Design review of a minibinder against a Bacillales NUDIX hydrolase

The target was a NUDIX hydrolase from Bacillales, possibly a single domain of the full protein. Its binding site combined hydrophobic side chains on strands with a glutamate-rich helix and loops carrying both charges.

Target sequence: MERVDVVYALIYDDTNGKILMVGNKRENGSEWSLPGGARESGETLEQAVIRETFEETGLTVKIENLFAINEKFFPRAHAVIFTFVARIVGGEISIQDQNEITNISWINIKEAEKIMFYFPNGVQNLLKKGLVAPYYFQTK

The starting binder, a helical design of 71 residues: MKEIDELFEQFDKLKSKEEKMALLAKIARVVDEEFAALGLNSDDEEDRIYLLRRRAYIRRIKRNIKILENQ

Here is the predicted structure of the unmutated complex.
Amino acid sequence: MERVDVVYALIYDDTNGKILMVGNKRENGSEWSLPGGARESGETLEQAVIRETFEETGLTVKIENLFAINEKFFPRAHAVIFTFVARIVGGEISIQDQNEITNISWINIKEAEKIMFYFPNGVQNLLKKGLVAPYYFQTK
Amino acid sequence: MKEIDELFEQFDKLKSKEEKMALLAKIARVVDEEFAALGLNSDDEEDRIYLLRRRAYIRRIKRNIKILENQ
């Protein structure tokens, strides 16, 4: 069974109630998700999510905290998925690879929540309650 | 997913940088095609995780080759 670490960046525009999402290219349309992807060997989780966000959106982000961890066993894989709250600190929205990403859009949080059905208490409730955890890379 | 694994076995046997890069580009296209073939409802969730990992691996190899070229 192969362990796969996946990272996502939750970039929330509180003023307008929107979350930044990417449209992943599919045969029958776009599959919307948070910016993110698999962690590469040798990366910290923070490095992976910053890299993936830039590669998919052109935006440079800073990680503020861990939003959620979800975990799932598949027949041949053990997926652990780390979602981080992130803030834009630079760059401009740009699709870097049209073979992967068809669109980048700010999605209303209620619509984004339907897409992110795997959060059991809903994304809005978690953001409003401030139920977040610190993230840090341990150097000592 | 068996096709991608077999292509990577071929990749590991190549010695020419030019042949390696050409095959890697083919593998990337196959990964993109398999992603595109996934449905919007997630009966293929394990396949999505597998393809994410393979995409990350391809990108890492490309960066490693670029680093060696700049030495």

All structures and binding outcomes here were predicted by computer, and none was measured. Each step was made on the best design so far, called the baseline, and compared with it.

The first step was Glu45Ala in the binder's third helix, where the glutamate formed a salt bridge with target Lys72 and lay against target Phe74. Engineered into the baseline, the change loosened predicted binding and was dropped. The variant could not be placed reliably on the target, but alanine presumably lacked both the charge and the reach to serve those partners.

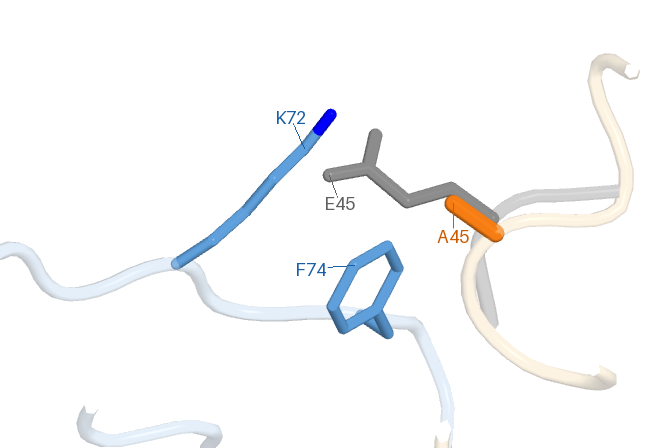
Glu45Ala beside target Lys72 and Phe74, with the old side chain gray, the new one orange and target residues blue. Throughout, dashed lines are the polar contacts of just the one model drawn; the description keeps to bonds found in a majority of the models.

Ala36Asn altered a second-helix residue that rested on target Arg26 and shared a backbone hydrogen bond with target Glu27. Modelled in complex, the variant seemed about the same as a binder, and the baseline stood. The hydrogen bond, which needed no particular side chain, survived. Binder residues 36 and 40 both lost their packing against target Arg26, suggesting that it contributed little.

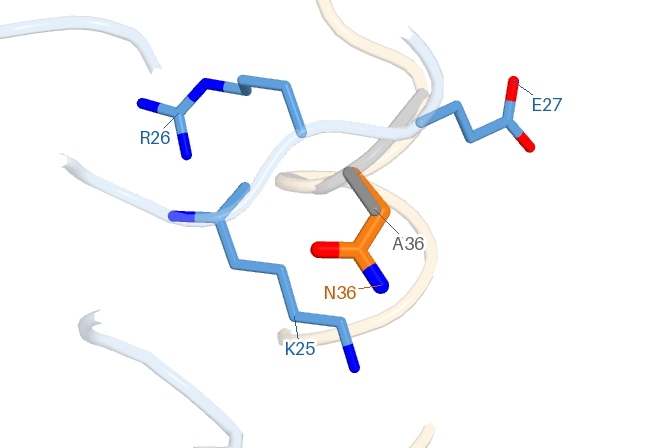
Ala36Asn with target Lys25, Arg26 and Glu27.

Gln10Glu added a negative charge to the binder's first helix, at a position without lasting target contact. With this change, the prediction was that the target would be held far more tightly, and it was adopted. Glu10 made no lasting contact either, but the binder shifted. Its Glu46 and Tyr50 gained hydrogen bonds to the backbone of target Ala77 and Arg76, respectively, and its Met1 met target Glu2. Binder Asp32 moved away from the like charge of target Glu100, while binder Ala36 lost its hydrogen bond and Leu40 left target Arg26. The new seating may account for the gain, though the contacts did not explain why it arose.

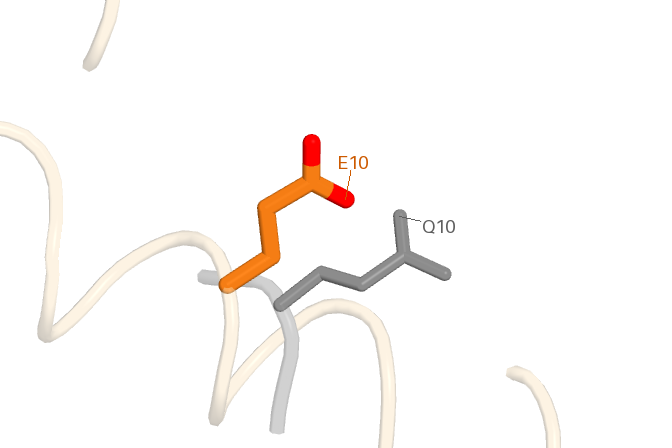
Gln10Glu, with the old binder laid onto the new pose and no target residue near enough to draw.

Arg63Trp replaced a third-helix arginine that bridged target Glu40 and Glu55 while lying near the like charge of target Arg51. In this variant the predicted interaction was greatly weakened, and arginine stayed. No dependable pose emerged. A bulky, neutral ring was probably a poor substitute for a cation between two carboxylates.

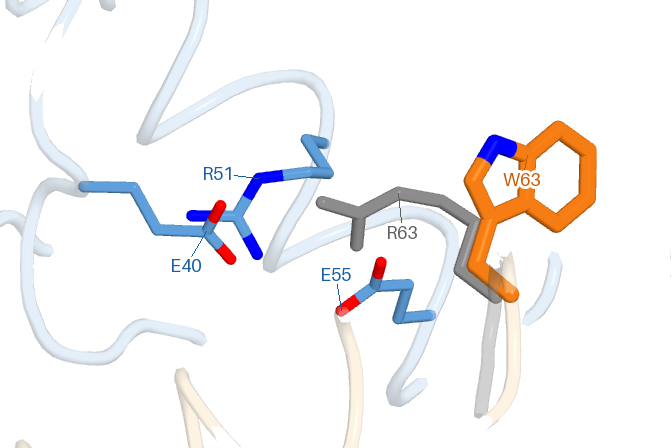
Arg63Trp with target Glu40, Arg51 and Glu55.

Arg63Lys kept a positive charge at the position that bridged those two glutamates. Built into the baseline, it loosened computed binding and was set aside. Lysine made neither salt bridge and only grazed target Arg51, and binder Arg60 lost a hydrogen bond to target Ser41. Charge alone seemed insufficient, perhaps because spanning both acids took arginine's longer reach and broad guanidinium group.

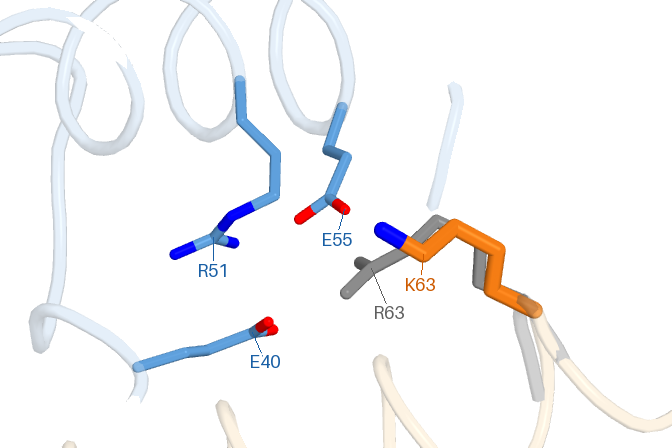
Arg63Lys with target Glu40, Arg51 and Glu55.

Arg63Asn exchanged the same bridging arginine for a short, neutral amide. The modelled variant appeared to be a much weaker binder and was not kept. Asparagine hydrogen-bonded to target Glu55, but both salt bridges went, as did the bond from binder Arg60 to target Ser41. Since lysine had cost less than either neutral replacement, both charge and shape probably mattered here.

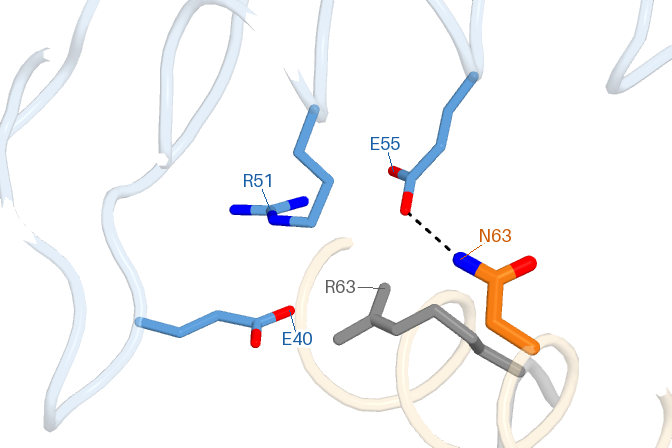
Arg63Asn with target Glu40, Arg51 and Glu55.

Tyr50Trp enlarged a third-helix aromatic that lay against target Arg76 and Ala77 and hydrogen-bonded to the backbone of the former. With tryptophan in place, the target was expected to be held more tightly, and this became the baseline. Trp50 gave up the hydrogen bond but kept both neighbours and reached target Glu2 and Val4. Binder Arg53 traded its contact with target Val4 for a hydrogen bond to the backbone of target Arg3. The wider ring likely helped by covering strand and loop together.

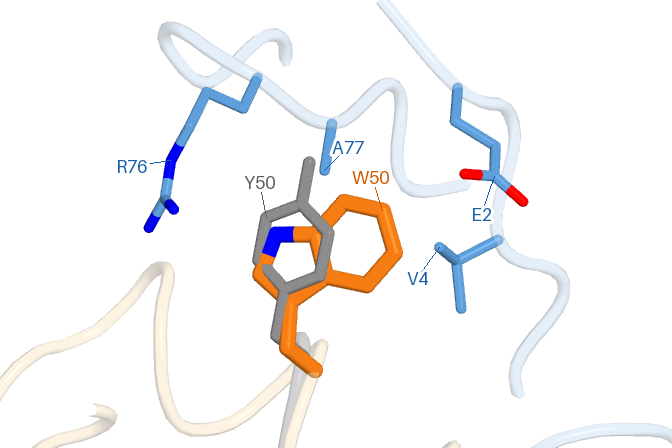
Tyr50Trp with target Glu2, Val4, Arg76 and Ala77.

Arg60Tyr changed a third-helix residue that packed and formed a salt bridge with target Glu40 and hydrogen-bonded to target Ser41. The computed interaction was weakened, so Arg60 remained. Tyrosine still lay against target Glu40 but made neither polar contact, suggesting that this acidic loop needed more than surface coverage from this position.

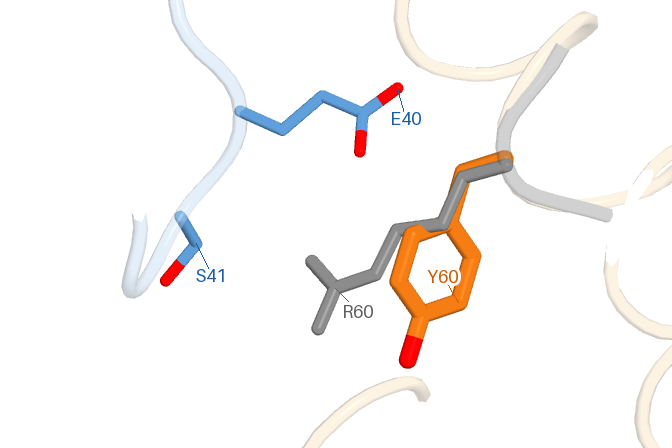
Arg60Tyr with target Glu40 and Ser41.

The next step combined Asp5Tyr, Trp50Gln and Arg55Asp. In the binder's first helix, Asp5 brushed target Ser41. In its third, Trp50 covered target Glu2, Val4, Arg76 and Ala77, while Arg55 hydrogen-bonded to target Asn24 and the Gly36 backbone, paired with target Glu56 and leaned on target Glu100. Introduced together, the changes loosened predicted binding and were discarded. Tyr5 had no stable partner, Gln50 only skimmed target Arg76 and Ala77, and Asp55 paired with target Arg26 instead. Some packing was gained around target Arg26 and Glu31, but binder Asp47 lost a salt bridge to target Arg76, and binder Arg53 its bond to target Arg3. Losing the ring and reversing the charge near target Glu56 were both plausible causes.

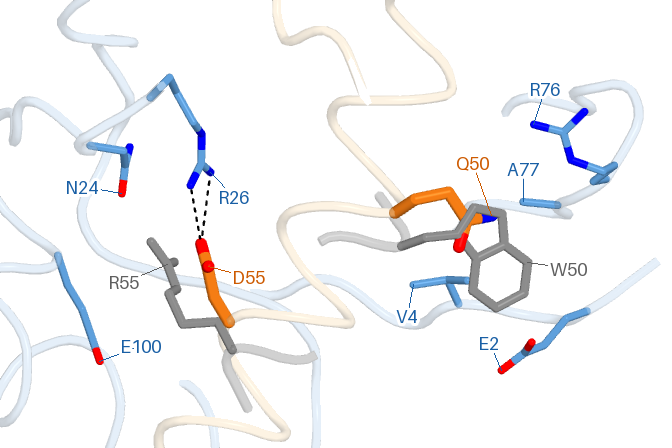
Arg55Asp and Trp50Gln with target Glu2, Val4, Asn24, Arg26, Arg76, Ala77 and Glu100.

Ser42Asp, Arg53Leu and Ala56Met followed. Ser42, in a binder loop, lightly touched target Arg26 and Glu27. On the third helix, Arg53 packed and paired with target Glu2 and bonded to the target Arg3 backbone, and Ala56 sat on target Ala38. Modelled with the target, the variant seemed a stronger binder, and all three changes were carried forward. Asp42 lay against target Arg26 and hydrogen-bonded to the backbone of target Glu27, despite that residue's like charge. Met56 extended along target Ala38, Arg39 and Glu40. Leu53 only grazed target Glu2, Val4 and Ala38, and binder Trp50 left target Val4. The added loop contacts may have outweighed the lost salt bridge, but no single change could be credited.

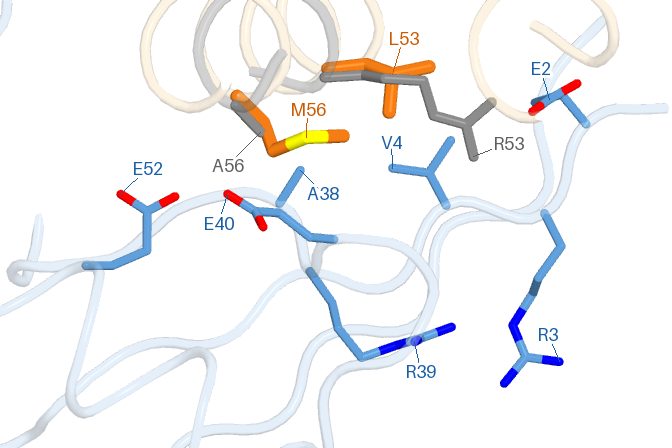
Ala56Met and Arg53Leu with target residues including Glu2, Val4, Ala38, Arg39 and Glu40.

Leu38Glu, Glu45Arg and Arg55Gln were tried together. Binder Leu38, in the second helix, brushed target Arg76; Glu45 engaged target Lys72 and Phe74; and Arg55 held target Asn24, Gly36, Glu56 and Glu100. Had the set been adopted, the target would have been held far more weakly, by prediction, so the baseline stood. The pose shifted, leaving Glu38 without a steady partner, Arg45 against target Phe117 and Gln55 just reaching target Glu100. Binder Arg59 gained a salt bridge to that glutamate, but binder Glu46 lost its hold on target Phe74 and Arg76. Placing a cation by target Lys72 while removing one from target Glu56 probably disturbed two regions at once.

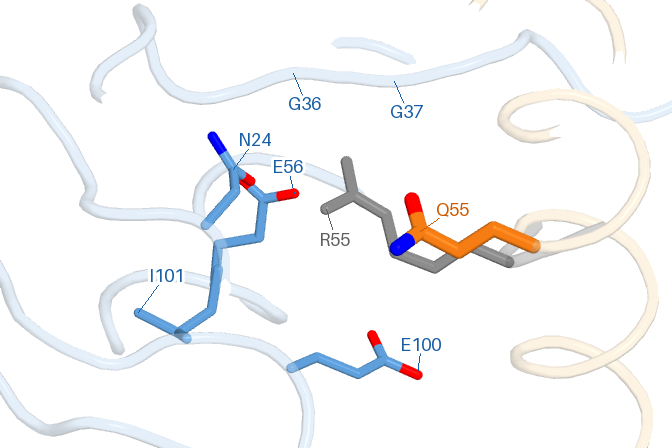
Arg55Gln with target Asn24, Gly36, Gly37, Glu56, Glu100 and Ile101.

Glu46Met, Arg55Lys and Met56Val all fell in the third helix. Binder Glu46 lay on target Phe74 and Arg76 and hydrogen-bonded to the backbone of target Arg76 and Ala77. Arg55 had its network around target Glu56, and Met56 covered target Ala38 through Glu40. In this variant the modelled interaction was greatly weakened, and none of the changes was kept. Met46 touched target Phe74 and Pro75, Lys55 retained target Glu56 and Glu100, and Val56 no longer reached target Arg39. Binder Glu45 also lost its packing. The hydrogen bonds from positions 46 and 55 had all gone, a likely cost, although the individual effects could not be separated.

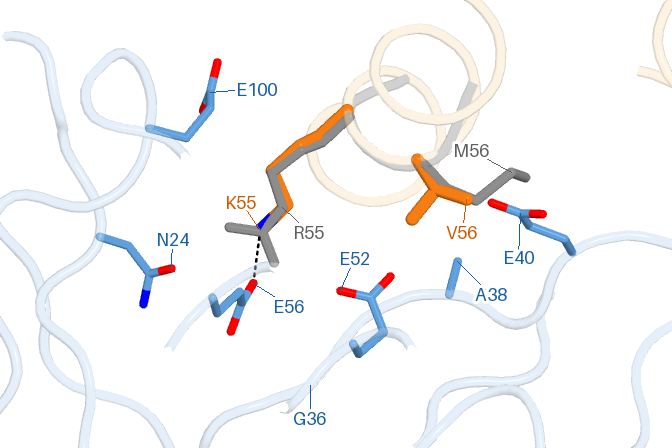
Arg55Lys and Met56Val with target residues including Asn24, Gly36, Ala38, Glu40, Glu56 and Glu100.

Leu53Met lengthened the third-helix side chain that skimmed target Glu2, Val4 and Ala38. Engineered into the baseline, it roughly preserved predicted binding, and leucine stayed. Methionine settled against target Val4 and Ala38, and binder Trp50 regained target Val4. Closer packing here apparently added little.

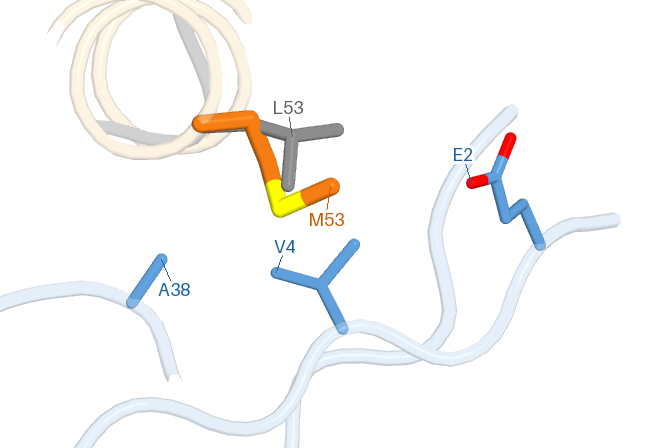
Leu53Met with target Glu2, Val4 and Ala38.

Ile49Arg, Leu52Tyr and Arg63Gly came next, again in the third helix. Ile49 sat among target Val4, Phe74 and Ala79, Leu52 rested on target Val6, and Arg63 bridged target Glu40 and Glu55. The modelled variant appeared to be a far weaker binder and was dropped. It had no reliable pose from which to read contacts. A charge in a hydrophobic patch, a crowding ring and a helix-destabilizing glycine with no salt bridges could each have contributed. Other replacements of Arg63 alone had been very costly, so the roles of positions 49 and 52 remained uncertain.

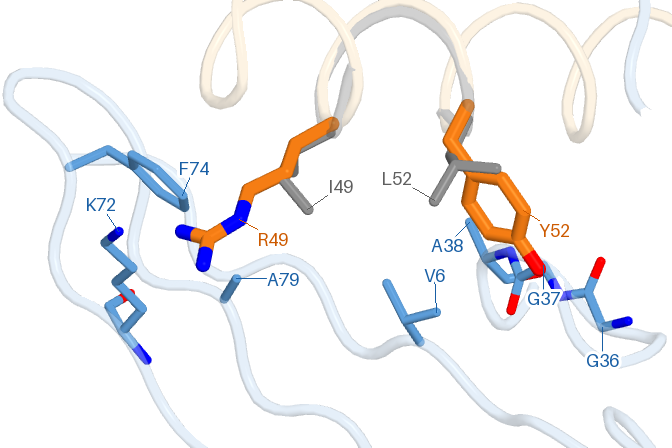
Leu52Tyr and Ile49Arg laid onto the earlier design's pose, with target residues including Val6, Gly37, Phe74 and Ala79.

Leu38Gln put an amide at the second-helix position that brushed target Arg76. With glutamine there, the target was expected to be held about equally tightly, and the baseline was retained. Gln38 hydrogen-bonded to target Arg76, and binder Met1 met target Glu2. The new bond may have done little more than replace bonds to water.

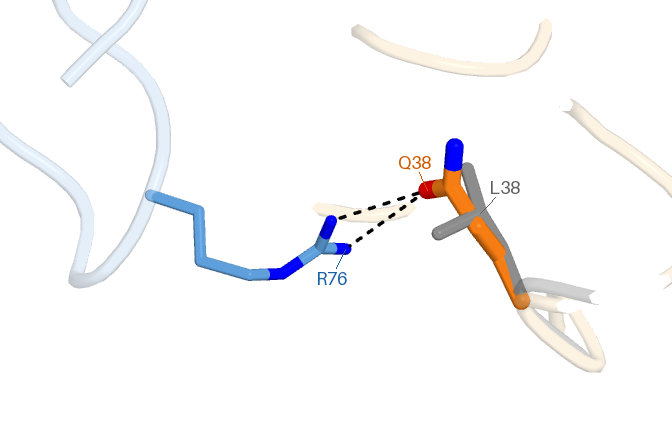
Leu38Gln with target Arg76.

Lys62Ser shortened a third-helix residue in glancing contact with target Asn99. The predicted interaction was essentially preserved, and the change was not taken up. Serine made no lasting target contact, consistent with a position that contributed little despite lying next to binder Arg63.

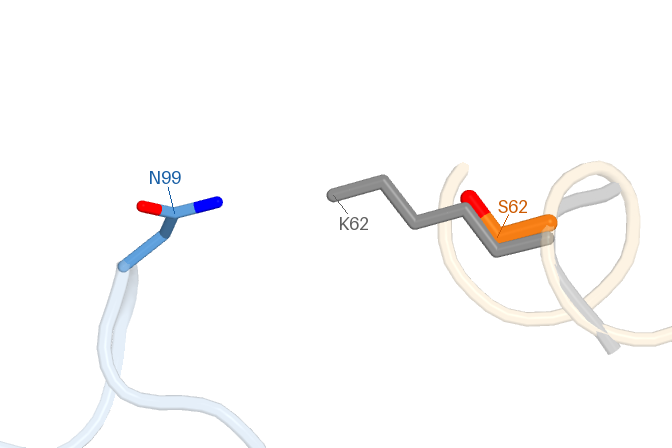
Lys62Ser with target Asn99.

The best design therefore carried Gln10Glu, Ser42Asp, Tyr50Trp, Arg53Leu and Ala56Met. It was predicted to bind far better than the starting design, with a confidently modelled interface.

Final sequence: MKEIDELFEEFDKLKSKEEKMALLAKIARVVDEEFAALGLNDDDEEDRIWLLLRRMYIRRIKRNIKILENQ

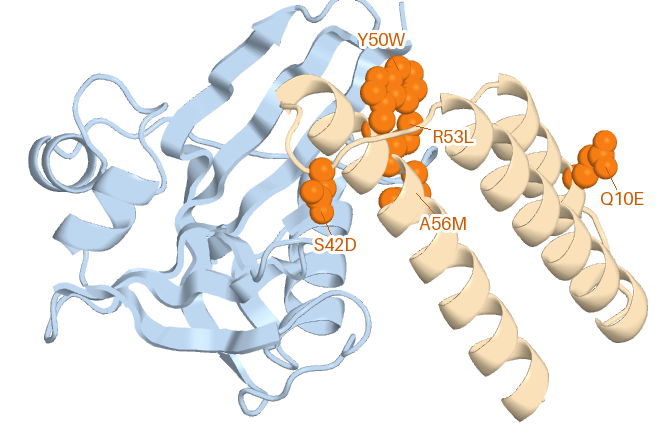
The whole final complex, with the target pale blue, the binder pale orange and side chains that differ from the start as orange spheres.

Overall, the predictions favored an interface carried by the binder's third helix, with chemistry that varied along its length. At one end they favored acids, with Glu45 pairing with target Lys72 and Glu46 bonding to the backbone of target Arg76 and Ala77. In the middle they favored hydrophobic side chains, most clearly tryptophan at position 50, alongside Ile49 and Leu52 over the target's strands and Met56 along target Ala38 through Glu40. Toward the other end they favored arginines at 55, 59, 60 and 63, facing target Glu40, Glu52, Glu55, Glu56 and Asp97. Single changes supported binder Glu45, Trp50, Arg60 and Arg63, as well as Glu10 away from the interface. Binder positions 42, 46, 49, 52, 55 and 56 changed only in combinations, and Arg59 was never varied.

The predictions disfavored removing the charge at binder position 45, putting an aromatic ring in place of Arg60 or Arg63, treating lysine as equivalent to Arg63, and every combination that replaced Arg55. Binder positions 36, 38, 53 and 62 tolerated the single changes tried, but an extra contact at 38 or 53 brought no clear gain in predicted binding.